The target is a Pseudomonas protease, or possibly one domain of it: MTPHTLHRKAATWLLATLMIFYGAITMASSLRLADPSELVGHWQLQQQSEPGGACALDLLQNAALGDGAECLSTWIGEAAVGWFPEPDGIAITGREGSRIIFFSRQREGLYEARLKGDGLIILQRAD

The starting binder was a 124-residue nanobody: QVKLEESGGGSVQTGGSLRLTCAASGRTSDILFMGWFRQAPGKEREFVSGINRLTGGAGYADSVKGRFTISRDNAKNTVDLQMNSLKPEDTAIYYCAAGLSGPTIRTESYYDYWGQGTQVTVSS

This is the structural model for those sequences.
């Protein structure tokens, strides 16, 4: 083996390792986890499918839901009591503290969740 | 305060068409859904159609599905009800209504603002 062949093999391994590492970094950096303070405030919920409804929804600083929690609870069939940010979305939590529905981020201030069945709920910032 | 004004009512023969318009004015930014209800003589007021302001998603009473179409124009703050293939049973006062919050567009109690109503009469 010549010194020239060894250098080419070593460079090939370094480039492959860097590509894997950059790939992992790029995938991790594509996840968006909002700070809770970015999400606190007044929102609106709209159910797209028939017989849809629409409600105000307040996301409170203490991770509780304010006005509109009962409306959302009616749609999902269980009590919605809290929220927290998740990567690329907002989780709604039940009385036991686990996620009961997830709002996927579509763009700044616009989220979507699917009900059981064929219902779609839109969550949009109102303030 | 939100004010609702209906127009487009009138008389038509069976099989005819009418288009109702509801114009909203005042603090319309708080309206999340709008709808049409009707009351025939001697009957309770019933849901006809409703529409979500953001999504445009619409609902209809079973008695009007396929014949009536609701649409909205958020720039004009209007909601229209196109009524085709009209029957004598469609004769009623039609009321526009606007809701600020509610889990369904079908329930009268979730509508906060109401128009004066417009008469629709369908003759045989």
């Amino acid at each position: 083996m010549t010194p020239h062949t060894l250098h080419r093999k070593a460079a090939t391994w370094l480039l492959a390792t860097l590509m894997i590492f950059y790939g992992a970094i790029t995938m991790a950096s594509s996840l968006r986890l909002a700070d809770p303070s970015e999400l606190v405030g007044h929102w609106q919920l709209q159910q797209q499918s028939e017989p849809g409804g629409a409600c105000a929804l307040d996301l409170l600083q203490n991770a509780a839901l304010g006005d509109g929690a009962e409306c959302l609870s009616t749609w999902i069939g269980e009590a919605a009591v809290g929220w927290f940010p998740e990567p690329d979305g907002i989780a709604i939590t039940g009385r036991e503290g686990s996620r009961i529905i997830f709002f996927s981020r579509q763009r700044e201030g616009l989220y979507e969740a699917r009900l059981k069945g064929d219902g779609l709920i839109i969550l949009q910032r109102a303030d | 305060q939100v004010k609702l004004e209906e127009s487009g009512g009138g008389s038509v023969q069976t099989g005819g068409s009418l288009r109702l318009t509801c114009a909203a004015s005042g603090r319309t930014s708080d309206i999340l859904f709008m709808g049409w209800f009707r009351q025939a003589p001697g009957k309770e007021r019933e849901f006809v159609s409703g529409i979500n302001r953001l999504t445009g998603g619409a609902g209809y009473a079973d008695s009007v599905k396929g014949r009536f179409t609701i649409s909205r124009d958020n720039a004009k703050n209007t909601v229209d009800l196109q009524m085709n293939s009209l029957k004598p049973e469609d004769t009623a006062i039609y009321y526009c209504a606007a809701g600020l919050s509610g889990p369904t567009i079908r329930t009268e109690s979730y509508y906060d603002y109401w128009g004066q109503g417009t008469q629709v009469t369908v003759s045989s």

The site centred on a target loop, Gln48 to Gly52, and the strands on either side, with helical Cys71, Thr74 and Trp75 alongside. The binder's CDR3 formed backbone hydrogen bonds with the target's Gly52 and Ala54 and a salt bridge with its Glu50. CDR2 lay along target residues Gln46 to Gln48, and CDR1 rested against Ala54. Numbering is sequential along each chain and follows no antibody scheme. All structures and binding changes here were computed, and none was measured.

The first candidate carried T104I in CDR3, and its predicted binding was severely impaired. The binder's Thr104 had hydrogen-bonded to the backbone of target Pro51, whereas the variant had no reliable bound pose. Isoleucine branches like threonine but lacks the hydroxyl, so this spot may favor a small polar side chain.

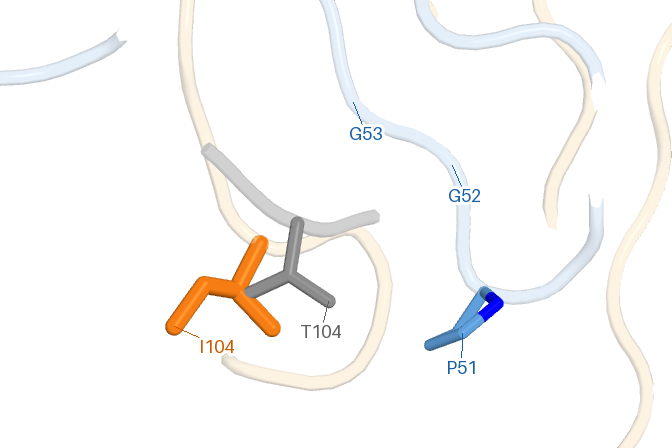
T104I overlaid on the earlier pose near target Pro51, Gly52 and Gly53, with the old side chain gray, the new one orange and the target blue. Only one of the repeated predictions is pictured each time, with dashes for its possible hydrogen bonds; the description keeps to bonds found in a majority of the models.

For L32M, in CDR1, computed binding was about the same. Leu32 had rested against the target's Gln44, Ala54 and Cys55, and methionine, similarly hydrophobic, kept all but Cys55. Elsewhere, binder Thr104 gained packing against target Pro51, while binder Ser101 lost its hydrogen bond to the backbone of target Ala56. The substitution was not kept.

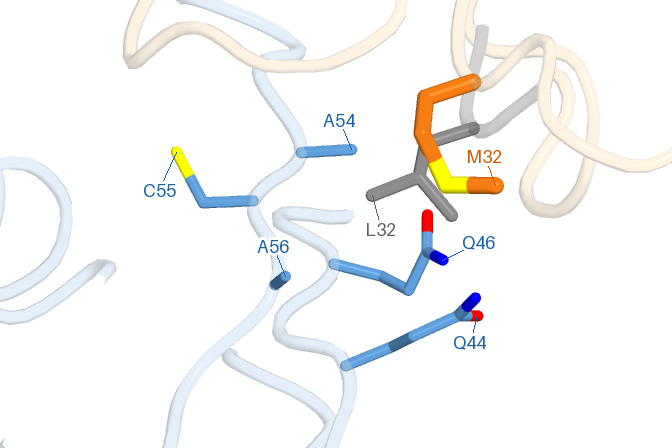
L32M beside target Gln44, Ala54 and Cys55.

With G57S, S101D, T104I and I105A together, predicted binding weakened sharply, and the complex could not be placed with confidence. The binder's Gly57 had only grazed target Gln48, but Ser101, Thr104 and Ile105 had all hydrogen-bonded to the target's backbone. T104I had been damaging alone and could account for the result, leaving the other substitutions unjudged.

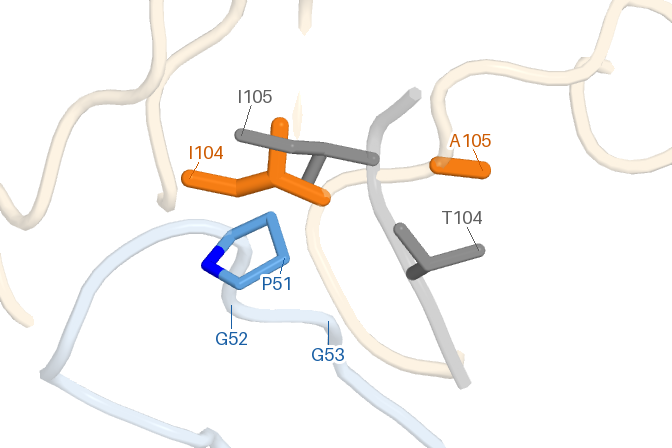
T104I and I105A overlaid on the earlier pose near target Pro51, Gly52 and Gly53.

For the G102Y variant, modelled binding deteriorated badly. Gly102 in CDR3 had paired backbone to backbone with target Ala54, and with tyrosine no dependable pose emerged. Glycine lets chains approach closely and allows unusual backbone angles, so an aromatic ring probably either crowded the pairing or distorted the loop.

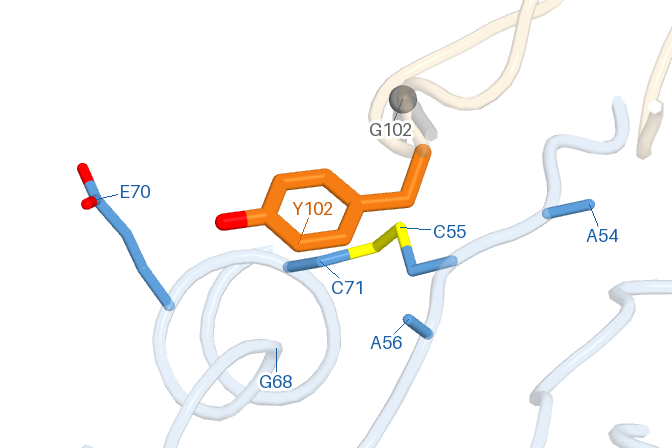
G102Y overlaid on the earlier pose near target Ala54, Cys55, Ala56 and Cys71.

The next candidate, S101M, was also predicted to be heavily impaired. The binder's Ser101 had hydrogen-bonded to the backbone of target Ala56, which methionine's side chain is poorly equipped to do, and the variant's placement was uncertain. That bond had vanished harmlessly with L32M, however, so its loss is an incomplete explanation.

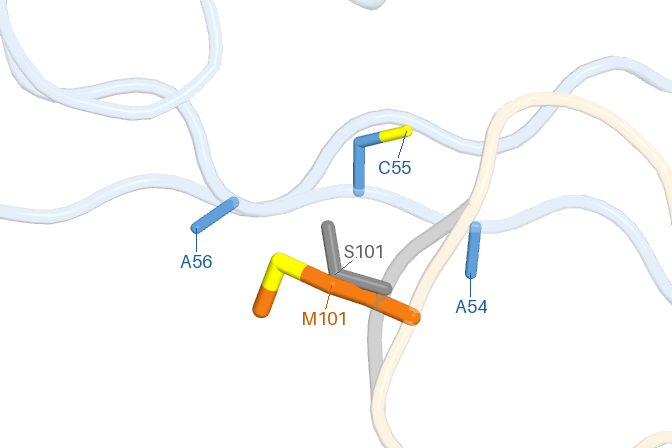
S101M beside target Ala54, Cys55 and Ala56.

For R53W, in CDR2, predicted binding was higher. Arg53 had merely brushed target Gln46, tryptophan made no lasting contact with the target, and binder Leu32 lost its packing against target Gln44. The contacts do not explain the gain. This became the best design so far, and the following candidates inherited Trp53.

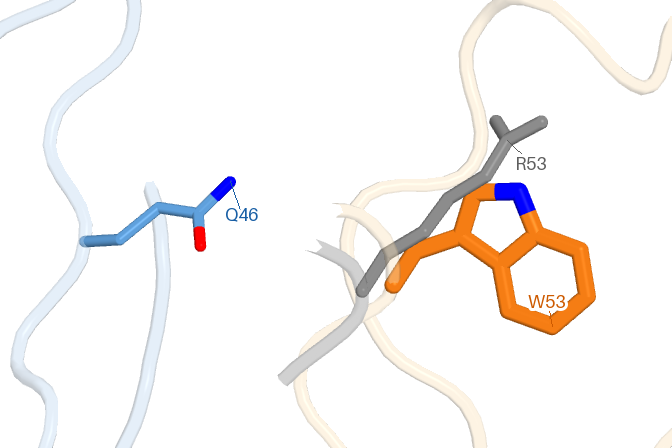
R53W near target Gln46.

With N52K, computed binding weakened greatly. Asn52 in CDR2 had hydrogen-bonded to the backbone of the target's Gln47 and Gly53, while the lysine variant found no convincing pose. A long, positively charged side chain may be hard to accommodate so close to the target's main chain.

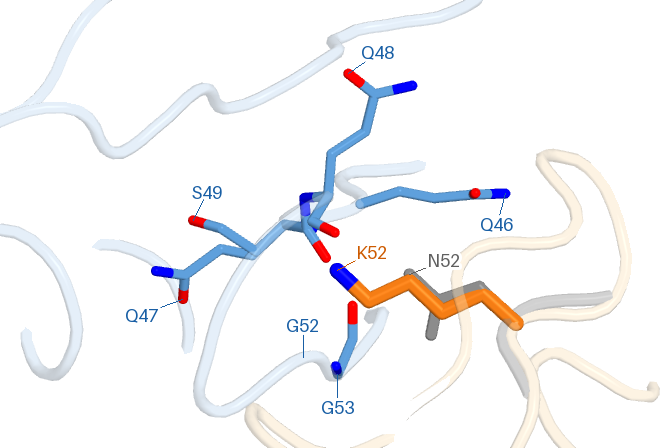
N52K overlaid on the earlier pose near target Gln47, Gln48 and Gly53.

For the variant combining N52L, G57S, S101P and P103T, predicted binding deteriorated steeply, leaving no trustworthy pose. In the best design so far, binder Ser101 lay against target Cys55, and binder Pro103 nestled against target Cys71, Thr74 and Trp75. Proline restricts the backbone, so adding it at one position and removing it at another could have reshaped CDR3, though no single substitution can be blamed.

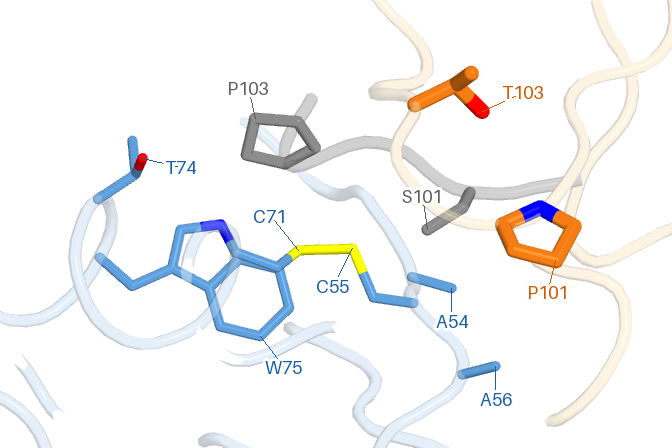
P103T and S101P overlaid on the earlier pose near target Cys55, Cys71, Thr74 and Trp75.

The candidate with G57M, P103M, T104G and I105L was likewise severely impaired in the predictions. It replaced the CDR3 stretch that had contacted the target's helix, Pro51 and Gly52, and no clear binding arrangement remained. Losing a proline and gaining a glycine could have loosened that loop, but the individual effects cannot be separated.

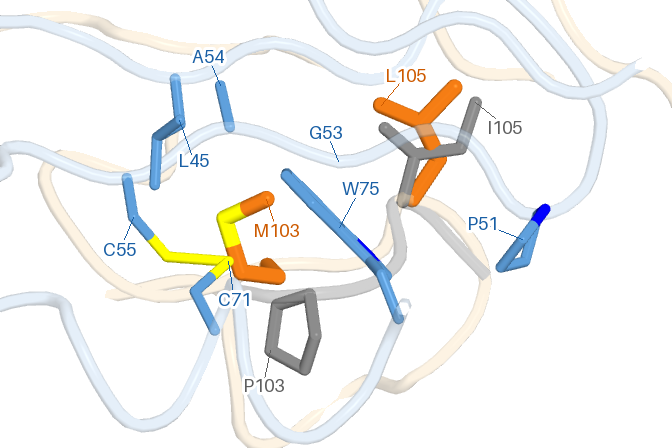
P103M and I105L overlaid on the earlier pose near target Pro51, Gly53, Cys71 and Trp75.

For F33W, expected binding was far lower. Phe33 in CDR1 had made only glancing contact with target Ala54, yet the tryptophan variant could not be reliably positioned. So light a contact explains little, although the larger ring might have disturbed the neighbouring binder loops.

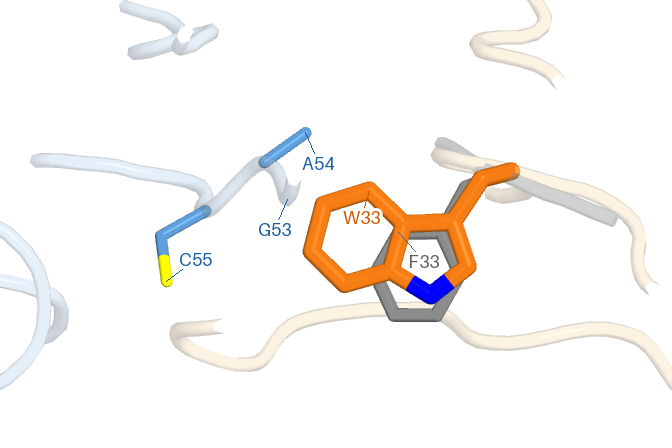
F33W overlaid on the earlier pose near target Gly53, Ala54 and Cys55.

With N52L, G57S, I105Y and T107D, modelled binding fell sharply and the pose became uncertain. The binder's Thr107 had no persistent target contact, but its Ile105 had lain against target Gly52 and formed a backbone hydrogen bond with Pro51. Tyrosine might have been too bulky there, although any of these substitutions could have contributed.

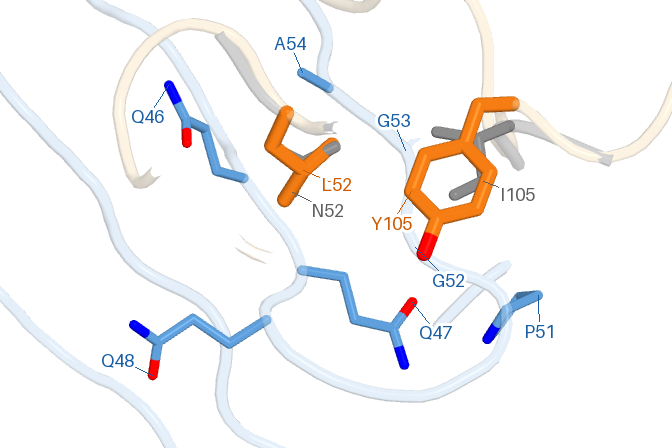
N52L and I105Y overlaid on the earlier pose near target Gln47, Pro51, Gly52 and Gly53.

For the L32D variant, predicted binding deteriorated drastically. The binder's Leu32 had covered target Ala54 and Cys55, and aspartate yielded no credible pose. Since methionine had been tolerated, this position seems to need hydrophobic character: a carboxylate against that nonpolar patch would shed water with little compensation.

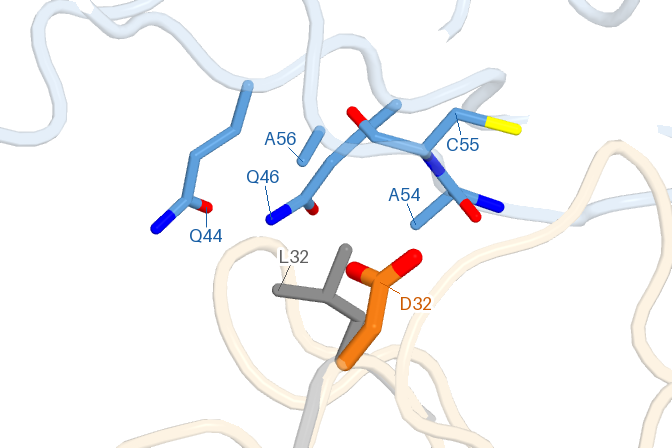
L32D overlaid on the earlier pose near target Gln44, Ala54 and Cys55.

N52L on its own was predicted to improve binding. Leucine gave up asparagine's hydrogen bonds to the backbone of target Gln47 and Gly53 and packed against Gly53 instead, while binder Ile105 gained a backbone hydrogen bond with target Gly52. Given the result with lysine, the position appears to suit a compact, uncharged side chain. The earlier combinations containing N52L had probably suffered from their other substitutions. Leu52 joined Trp53 in the best design so far.

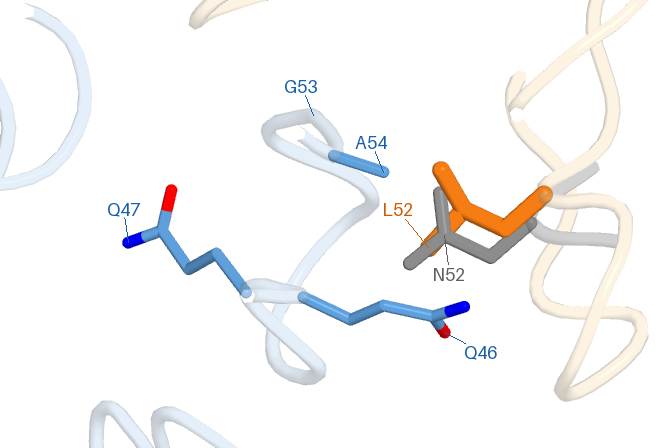
N52L beside target Gln47 and Gly53.

For A58Y, computed binding was much lower. Ala58 in CDR2 had no sustained contact with the target, and the tyrosine variant lacked a dependable pose. No lost contact accounts for this, but a large ring may have upset the shape of CDR2.

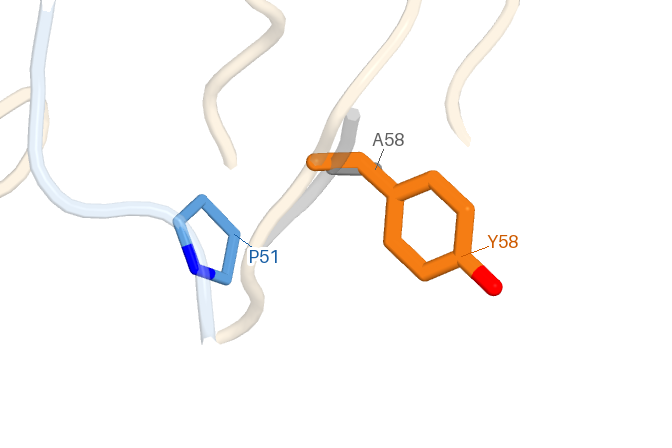
A58Y overlaid on the earlier pose near target Pro51.

With G57S, A58T, G59F and L100R, predicted binding improved. None of the replaced binder residues had steadily contacted the target. Now Ser57 hydrogen-bonded to target Gln48, and Phe59 spread across the target loop from Gln48 to Gly52, whose proline and glycine offer a good surface for an aromatic ring. Binder Thr55 also gained packing against target Gln46, while Thr58 and Arg100 made no regular contact. Phe59 and Ser57 are plausible contributors, but neither was tested alone. All four substitutions were carried forward.

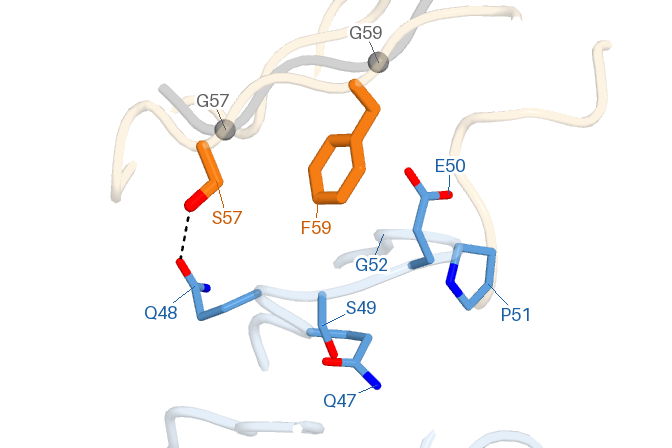
G59F and G57S beside the target loop from Gln48 to Gly52.

For the S101W variant, binding probably deteriorated, according to the prediction. The binder's Ser101 had touched target Cys55, and tryptophan kept that contact while also reaching Cys71, so extra contact brought no benefit. Methionine had also fared poorly, suggesting that a small polar residue suits this position better than a large hydrophobic one. Serine stayed.

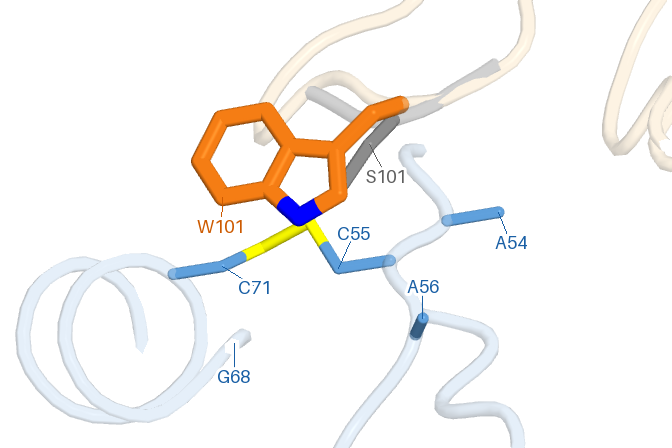
S101W beside target Cys55, Ala56 and Cys71.

The best design overall carried N52L, R53W, G57S, A58T, G59F and L100R. It was predicted to bind far better than the starting nanobody, with a confidently modelled interface.

Its sequence was: QVKLEESGGGSVQTGGSLRLTCAASGRTSDILFMGWFRQAPGKEREFVSGILWLTGSTFYADSVKGRFTISRDNAKNTVDLQMNSLKPEDTAIYYCAAGRSGPTIRTESYYDYWGQGTQVTVSS

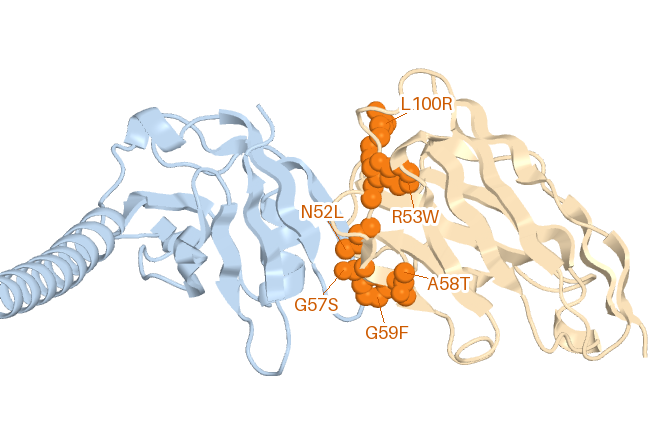
The final complex, with the target pale blue, the binder pale orange and side chains that differ from the start shown as orange spheres.

Against this target, the predictions favor keeping the binder's CDR3 intact from Ser101 to Arg106. That means a small serine beside target Cys55, Gly102 pairing with the backbone of Ala54, and Pro103 against the helix. Thr104 and Ile105 follow the target's Pro51 and Gly52, and Arg106 supplies a positive charge for Glu50. Every candidate that altered this stretch fared worse, though Pro103 and Ile105 changed only in combinations and Arg106 was never varied.

Around that core, the predictions favor hydrophobic leucine or methionine at binder position 32, over target Ala54, and leucine at 52, against target Gly53. Tryptophan at 53 helped for unclear reasons. With less certainty about their separate roles, they also favor an aromatic ring at 59 across the target loop and a small hydrogen-bonding residue at 57, joining binder Thr55 at target Gln48. They argue against aspartate at 32, lysine at 52, isoleucine at 104, and bulkier replacements such as tryptophan at 33, tyrosine at 58 or 102, and methionine or tryptophan at 101.